Designing a minibinder against a Planctomycetaceae SMI1/KNR4 family protein

The target was an SMI1/KNR4 family protein from Planctomycetaceae, and the binder was a helical miniprotein of 80 residues.

Target sequence: MRSELICDINHHLDSMLEGALKVGDCPGKFNDVIEQWEIPMSLKRLLQWKWFNVPLDAGLSIYSVEQIVESEDEPRFRAQQMMQIGSCINGDMVCIDYSQEECPVYFTSHDTLWEEENASARDCSVLIFDSLAELMLRIAESKYIPTDYYSGAEYRETKDEMDGGKP

Starting binder sequence: MFEYLLRRFIKNLLKAKSDYQFRHTAQAANRFLSLYRDESPKIEEIYYRVERAIKSVPKDDDSYIAASFEIAGLLEEAVQ

Folding the sequences together gives this model.
Amino acid sequence: MRSELICDINHHLDSMLEGALKVGDCPGKFNDVIEQWEIPMSLKRLLQWKWFNVPLDAGLSIYSVEQIVESEDEPRFRAQQMMQIGSCINGDMVCIDYSQEECPVYFTSHDTLWEEENASARDCSVLIFDSLAELMLRIAESKYIPTDYYSGAEYRETKDEMDGGKP
Amino acid sequence: MFEYLLRRFIKNLLKAKSDYQFRHTAQAANRFLSLYRDESPKIEEIYYRVERAIKSVPKDDDSYIAASFEIAGLLEEAVQ
């Protein structure tokens, strides 16, 4: 995970909003909860020291640390080393796969996840971005971001067919 | 799009089977309402009522059930 790049992006976004996102140290109660999590150290420190304390609205919602901590009750994410870090406008989930260094970004269909109690989180998810840094950079550059699971799947299929960065 | 998404949120609130499903759906619905606050004093009022309703629900195994019906009703007001 390119944590220094993500940190620079997060501070830039906060600066554009005159500090309204409160990027920095999370409150101590969330710091203690995150410290107990079995996640990569770089991700843990990113959340504890360099993340949003107020949610970021970029078409989709990027969760504050508080939202990440308080909304993490779906065990199927942690069972697959995934973390919900946001939501799409229709309620689909924005997740990262922290089993990989780059923390690739998936959109998860909330309808499917809830209707299929035995499905794994990955079965309900589609890969959208190859890294968390890619998502954050696209937000910072005001580039297109899909709005739900289905538009995300279409975006990914089109991107893969075009190869070479065409939209 | 406005009415379509609100009606999907209403449906999902009424189908919620856990506090997690309730909170995820209610918060997503209210974030969606917040996009329209500047366009309608009615939507802004409903936004604050939903926010307050969410905050008043304790995290337990059954309190969300009544709250789901209450917030679904608030979203119905937003559709009209």

The site centred on the target's stretch from Cys88 to Met93, which offered both nonpolar side chains and backbone groups available for hydrogen bonding. Around it lay the target's Gln84, His110 and Trp114, along with acidic residues such as Asp73, Glu74 and Asp111. The starting binder met this surface with its first two helices.

All structures and effects on binding described here were computed, and none was measured in an experiment. Each round made one or more substitutions in the current lead, meaning the best design up to that point.

1. The first round changed binder histidine 24 to phenylalanine and phenylalanine 32 to tyrosine. His24 had hydrogen bonded to the backbone of target Gly91 and rested against Met93 and Trp114, while Phe32 had touched target Ile89. Predicted affinity decreased sharply, and the starting design remained the current lead. The variant could not be placed reliably on the target. Phenylalanine cannot reproduce the histidine's hydrogen bond, a plausible cause, but either substitution could have been responsible.

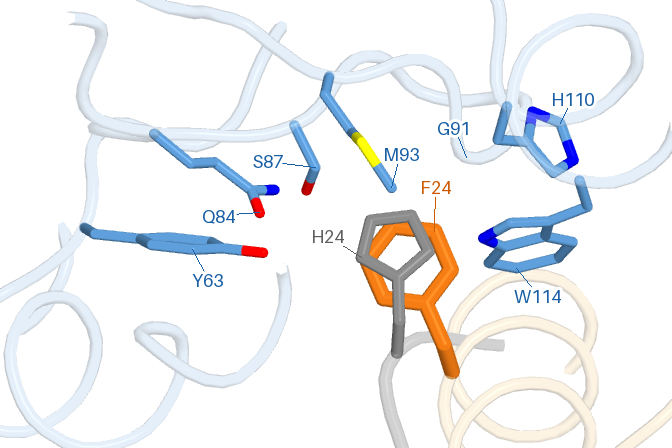
Histidine 24 to phenylalanine, with the old side chain in gray, the new one in orange and target residues, including Gly91, Met93 and Trp114, in blue. Dashes in these pictures mark polar contacts in a single prediction; only those that persist from model to model count as bonds in the text.

2. Binder phenylalanine 32, which lay against target Ile89, was changed to leucine. The modelled interface improved greatly, and this variant became the current lead. Leu32 kept the Ile89 contact, although binder Asn12 lost its hydrogen bonds to target His110 and Asp111. The smaller aliphatic side chain may have fitted the branched isoleucine better, but the contacts alone did not explain the gain.

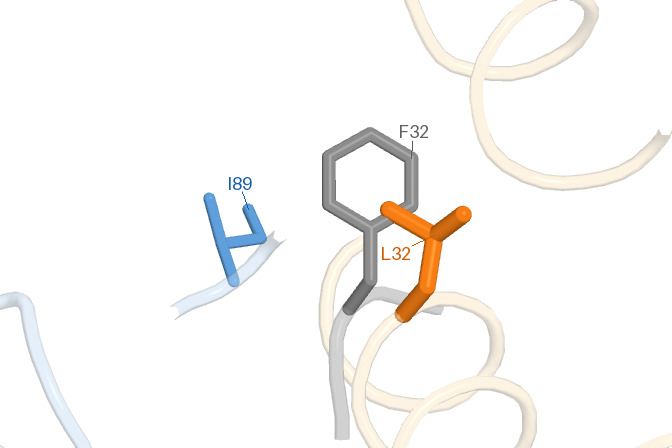
Phenylalanine 32 to leucine, beside target Ile89.

3. Binder phenylalanine 9, which rested on target Asn90, was changed to histidine. Predicted affinity was essentially unchanged, and the substitution was not kept. His9 still touched Asn90 and added a hydrogen bond to the backbone of target Ile89. Elsewhere, binder Asn12 regained its bond to target His110, while binder Lys17 lost a salt bridge to target Glu117, so gains and losses may have cancelled.

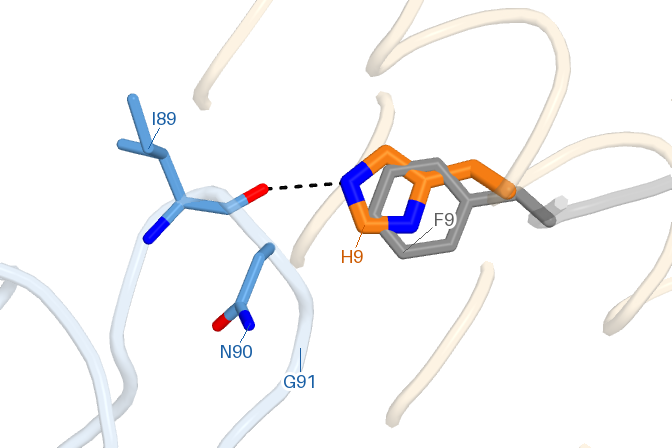
Phenylalanine 9 to histidine, with target Ile89, Asn90 and Gly91.

4. This round changed binder tyrosine 20 to phenylalanine. The tyrosine had contacted target Glu72, Glu74 and Met93 and hydrogen bonded to Gln84. The substitution was predicted to weaken binding and was set aside. Phe20 stayed against Glu74 and Met93 but lost Glu72 and the Gln84 bond. Because the two side chains differ only by a hydroxyl, that group probably contributed to the interface.

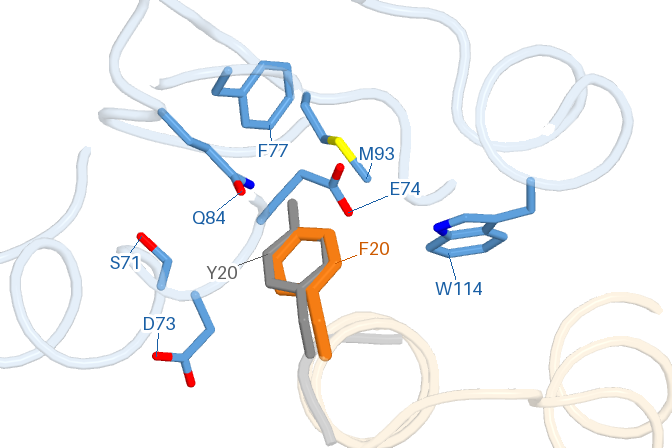
Tyrosine 20 to phenylalanine, near target Glu74, Gln84 and Met93.

5. Binder tyrosine 20, with its ring on target Met93 and its bond to Gln84, was next changed to arginine. Predicted affinity decreased, so tyrosine stayed. Arg20 formed a salt bridge with target Glu74, bonded to the Asp73 backbone and touched Trp114, but it left Met93, and both it and binder His24 lacked a bond to Gln84. Matching the target's negative charge apparently did not repay those losses.

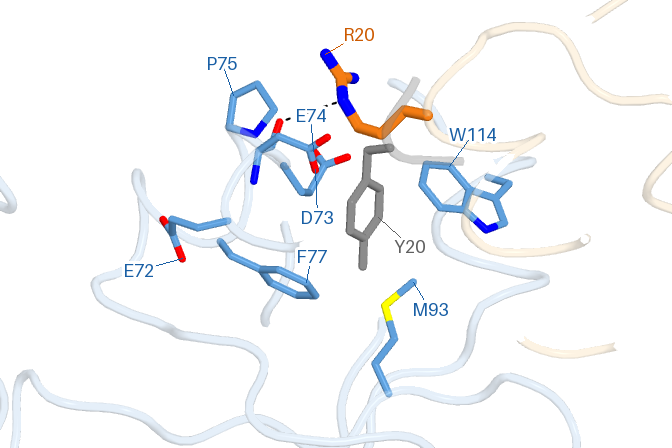
Tyrosine 20 to arginine, among target Asp73, Glu74, Met93 and Trp114.

6. Two binder substitutions came together, tyrosine 20 to glutamine and lysine 59 to leucine. Tyr20 had engaged target Glu72, Glu74, Gln84 and Met93, and Lys59, in a loop, had hydrogen bonded to the backbone of target Glu70. The result was a large predicted loss, and neither was kept. Gln20 reached only target Asp73, Leu59 made no lasting contact, and binder His24 lost its bond to Gln84. Both substitutions may have contributed.

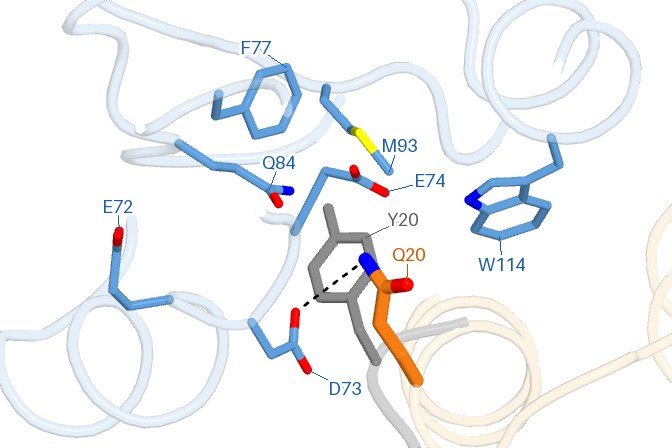
Tyrosine 20 to glutamine, with target Asp73, Gln84 and Met93.

7. In the binder's first helix, leucine 5, which touched target Ile89 and Asn90, was changed to phenylalanine. The modelled interface deteriorated, and leucine was retained. Phe5 reached Asn90 but no longer Ile89. As at position 32, leucine seemed to suit the surface around Ile89 better than a rigid, flat ring.

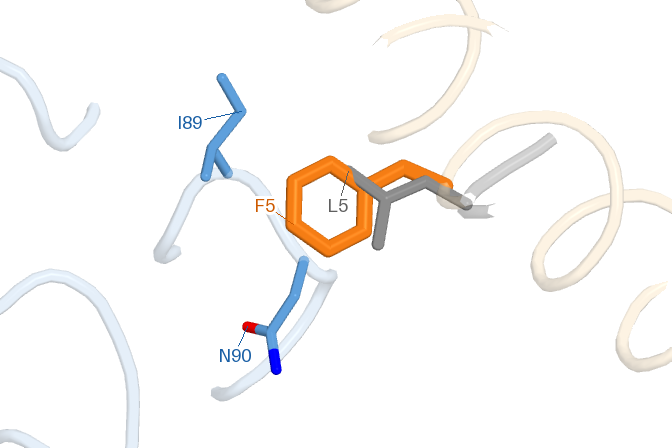
Leucine 5 to phenylalanine, beside target Ile89 and Asn90.

8. Binder phenylalanine 9, the neighbour of target Asn90, was changed to methionine. Predicted affinity fell steeply, leaving the current lead in place. Met9 still touched Asn90, so the contacts offered no clear explanation. One possibility is that a ring lies against the planar asparagine amide better than a flexible chain does, which would also fit the tolerance of histidine.

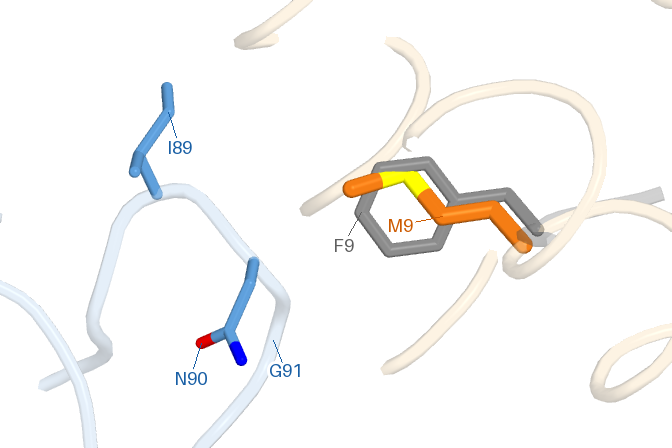
Phenylalanine 9 to methionine, with target Ile89, Asn90 and Gly91.

9. This round combined binder tyrosine 20 to phenylalanine with lysine 59 to methionine. The original residues had hydrogen bonded to target Gln84 and the Glu70 backbone, respectively. The pair was predicted to weaken binding greatly and was dropped. Phe20 kept target Glu74 and Met93, Met59 only grazed Asp73, and binder His24 lost its Gln84 bond. The loss exceeded that from Phe20 alone in round 4, suggesting that the lysine's charged tip mattered at this acidic edge.

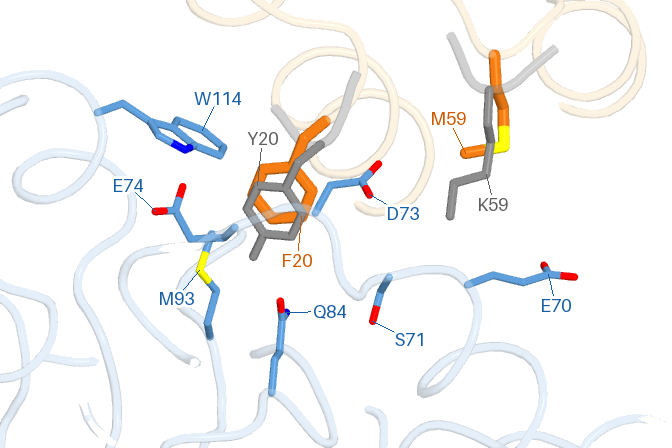
Tyrosine 20 to phenylalanine and lysine 59 to methionine, near target Glu70, Asp73, Gln84 and Met93.

10. Binder tyrosine 20 was changed to arginine, and binder glutamate 70 to tyrosine. Tyr20 had linked target Gln84 and Met93, whereas the glutamate, in the fourth helix, had no stable target contact. Predicted affinity decreased, and the pair was not adopted. Tyr70 found no partner either. Arg20 formed a salt bridge with target Asp73 and this time bonded to Gln84, but it again missed Met93, and binder His24 lost its own Gln84 bond. A bond from position 20 to Gln84 therefore seemed insufficient by itself.

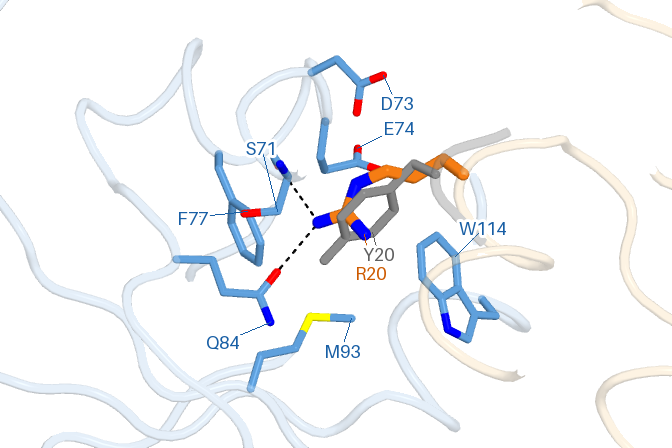
Tyrosine 20 to arginine, with target Ser71, Asp73, Gln84 and Met93.

11. Binder tyrosine 20, spanning target Glu74, Gln84 and Met93, was changed to asparagine. The modelled interface deteriorated, and the current lead stood. Asn20 bonded to the backbone of target Asp73 and touched Trp114, while binder Lys17, His24 and Arg31 each lost an interaction. Asparagine was probably too short to cover the surface that tyrosine had occupied.

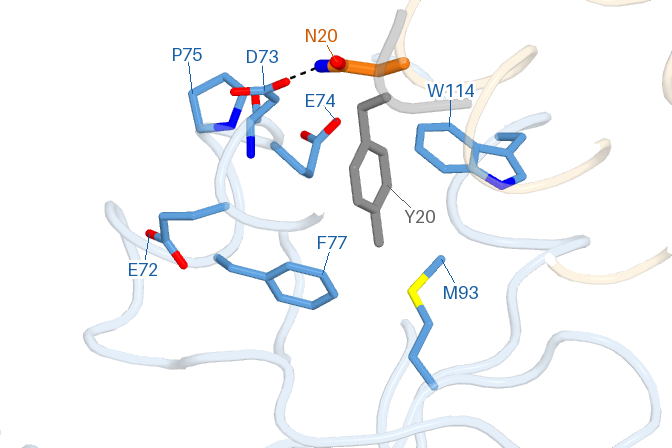
Tyrosine 20 to asparagine, near target Asp73, Met93 and Trp114.

12. This round changed binder arginine 8 to glutamate and phenylalanine 9 to isoleucine. Arg8 had formed a salt bridge with target Asp111, and Phe9 had covered Asn90. A large predicted loss followed, and both were discarded. No dependable bound arrangement emerged. Charge repulsion from Asp111 and removal of the ring were both plausible causes, which this round could not separate.

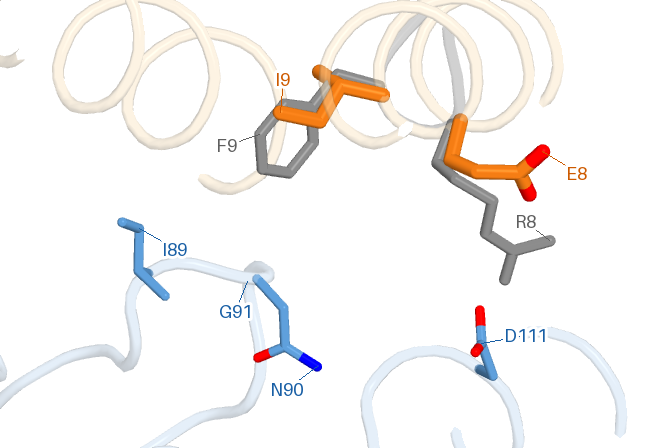
Arginine 8 to glutamate and phenylalanine 9 to isoleucine, overlaid on the earlier design's pose beside target Asn90 and Asp111.

13. Binder phenylalanine 9 was changed to asparagine, and asparagine 12 to isoleucine. They had touched target Asn90 and Trp114, respectively. Predicted affinity decreased markedly, so neither was carried forward. Ile12 stayed on Trp114, but Asn9 merely brushed target Asn90 and His110. Poorer packing at position 9 may have mattered, though a cost from Ile12 could not be excluded.

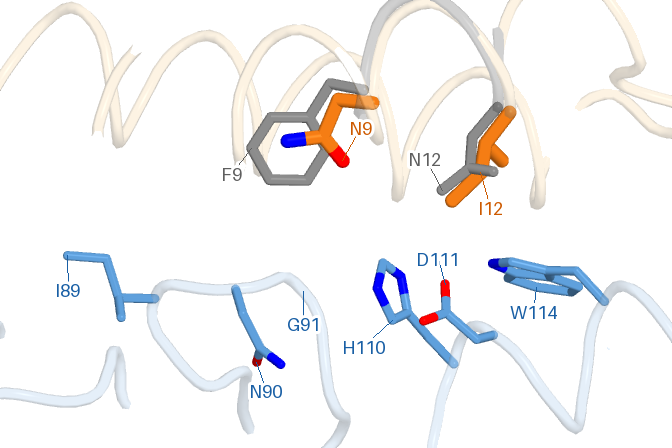
Phenylalanine 9 to asparagine and asparagine 12 to isoleucine, with target Asn90, His110 and Trp114.

14. Binder phenylalanine 9, lying on target Asn90, was changed to serine. This was predicted to weaken binding severely, and phenylalanine remained. The variant had no convincing placement on the target. Serine probably left too much of the ring's space empty, and its capacity for hydrogen bonding apparently did not compensate.

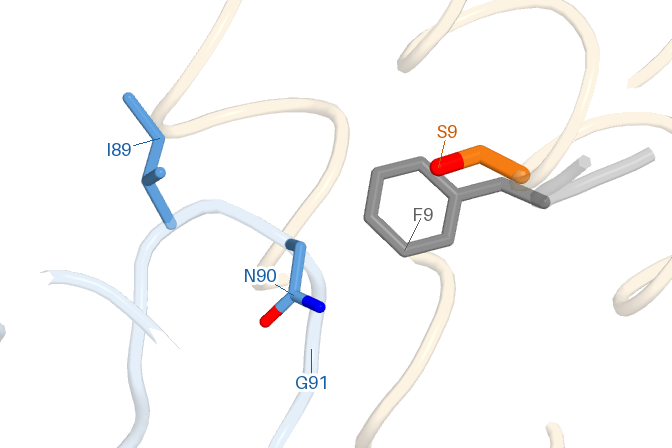
Phenylalanine 9 to serine, near target Ile89, Asn90 and Gly91.

15. This round changed binder phenylalanine 9 to histidine and alanine 28 to valine. Phe9 had rested on target Asn90, while Ala28, in the second helix, had scarcely reached Gly91. Predicted affinity increased greatly, and the variant became the current lead. His9 kept Asn90 and bonded to the backbone of target Ile89, and Val28 settled against Ile89 and Gly91. Binder Arg31 also gained contact with Ile89, and binder Asn12 bonded to target His110. Since His9 alone had been neutral in round 3, valine probably drove the gain by filling a gap, perhaps in cooperation with the histidine.

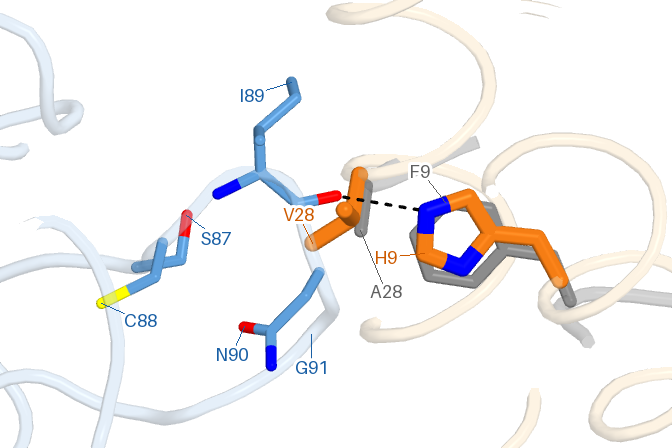
Phenylalanine 9 to histidine and alanine 28 to valine, around target Ile89, Asn90 and Gly91.

16. Binder lysine 17, a loop residue that formed a salt bridge with target Glu117, was changed to methionine. The modelled interface deteriorated sharply, and lysine was kept. The binder's position on the target became uncertain. Methionine is similar in length but uncharged, so the charge pair had probably helped to anchor this edge.

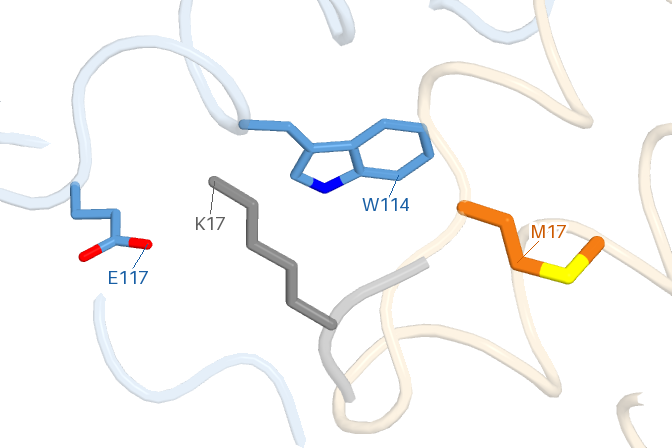
Lysine 17 to methionine, overlaid on the earlier design's pose near target Trp114 and Glu117.

17. Binder glutamine 21, which leaned on target Trp114, was changed to leucine. The outcome was a predicted loss, and glutamine stayed. Leu21 still touched Trp114, but binder His24 no longer did. The branched side chain may have disturbed its neighbour's packing, offsetting any benefit of a more hydrophobic contact.

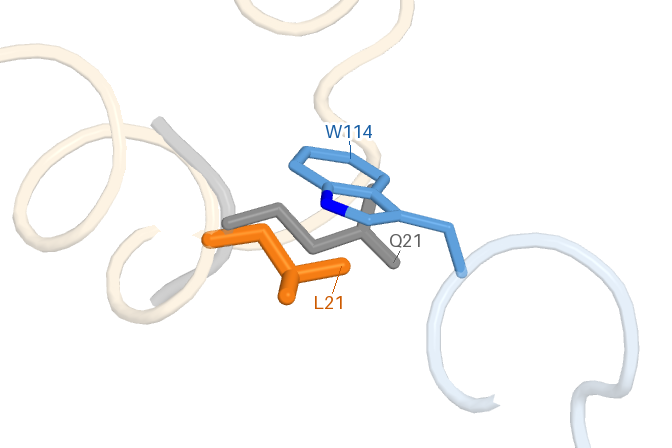
Glutamine 21 to leucine, beside target Trp114.

The best design overall came from round 15. It carried phenylalanine 9 to histidine, alanine 28 to valine and phenylalanine 32 to leucine. Its interface was modelled with confidence, and its predicted binding was far stronger than that of the starting design.

Final binder sequence: MFEYLLRRHIKNLLKAKSDYQFRHTAQVANRLLSLYRDESPKIEEIYYRVERAIKSVPKDDDSYIAASFEIAGLLEEAVQ

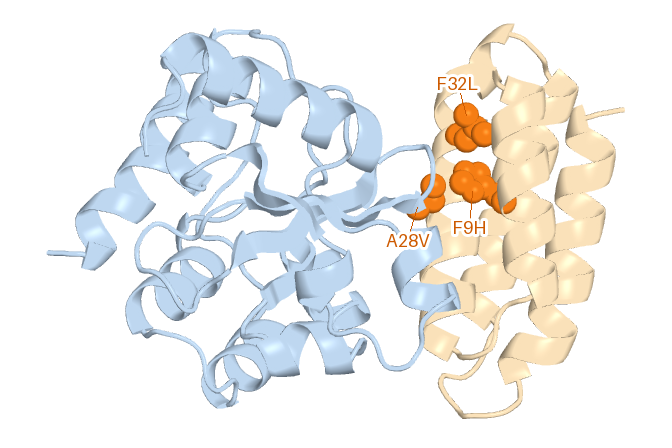
The whole final complex, with the target in pale blue, the binder in pale orange and the side chains that differ from the start as orange spheres.

The predictions favored a binder that surrounded target Ile89 with aliphatic side chains, namely Leu5, Val28, Leu32 and Leu35. They also favored a ring at binder position 9 against target Asn90, with histidine adding a backbone hydrogen bond. Binder Tyr20 and His24 each combined packing on target Met93 with a bond to Gln84, and no replacement tried at position 20 did both. Polar binder residues Asn12 and Gln21 lay against target Trp114. Around the rim, binder Arg8, Lys17, Arg31 and Lys59 paired with target Asp111, Glu117, Asp57 and Asp73, respectively, although only Lys17 was tested alone.

The predictions disfavored phenylalanine at binder positions 5 and 32, small or flexible side chains at 9, replacement of Tyr20, leucine at 21 and nonpolar residues in place of the loop lysines at 17 and 59.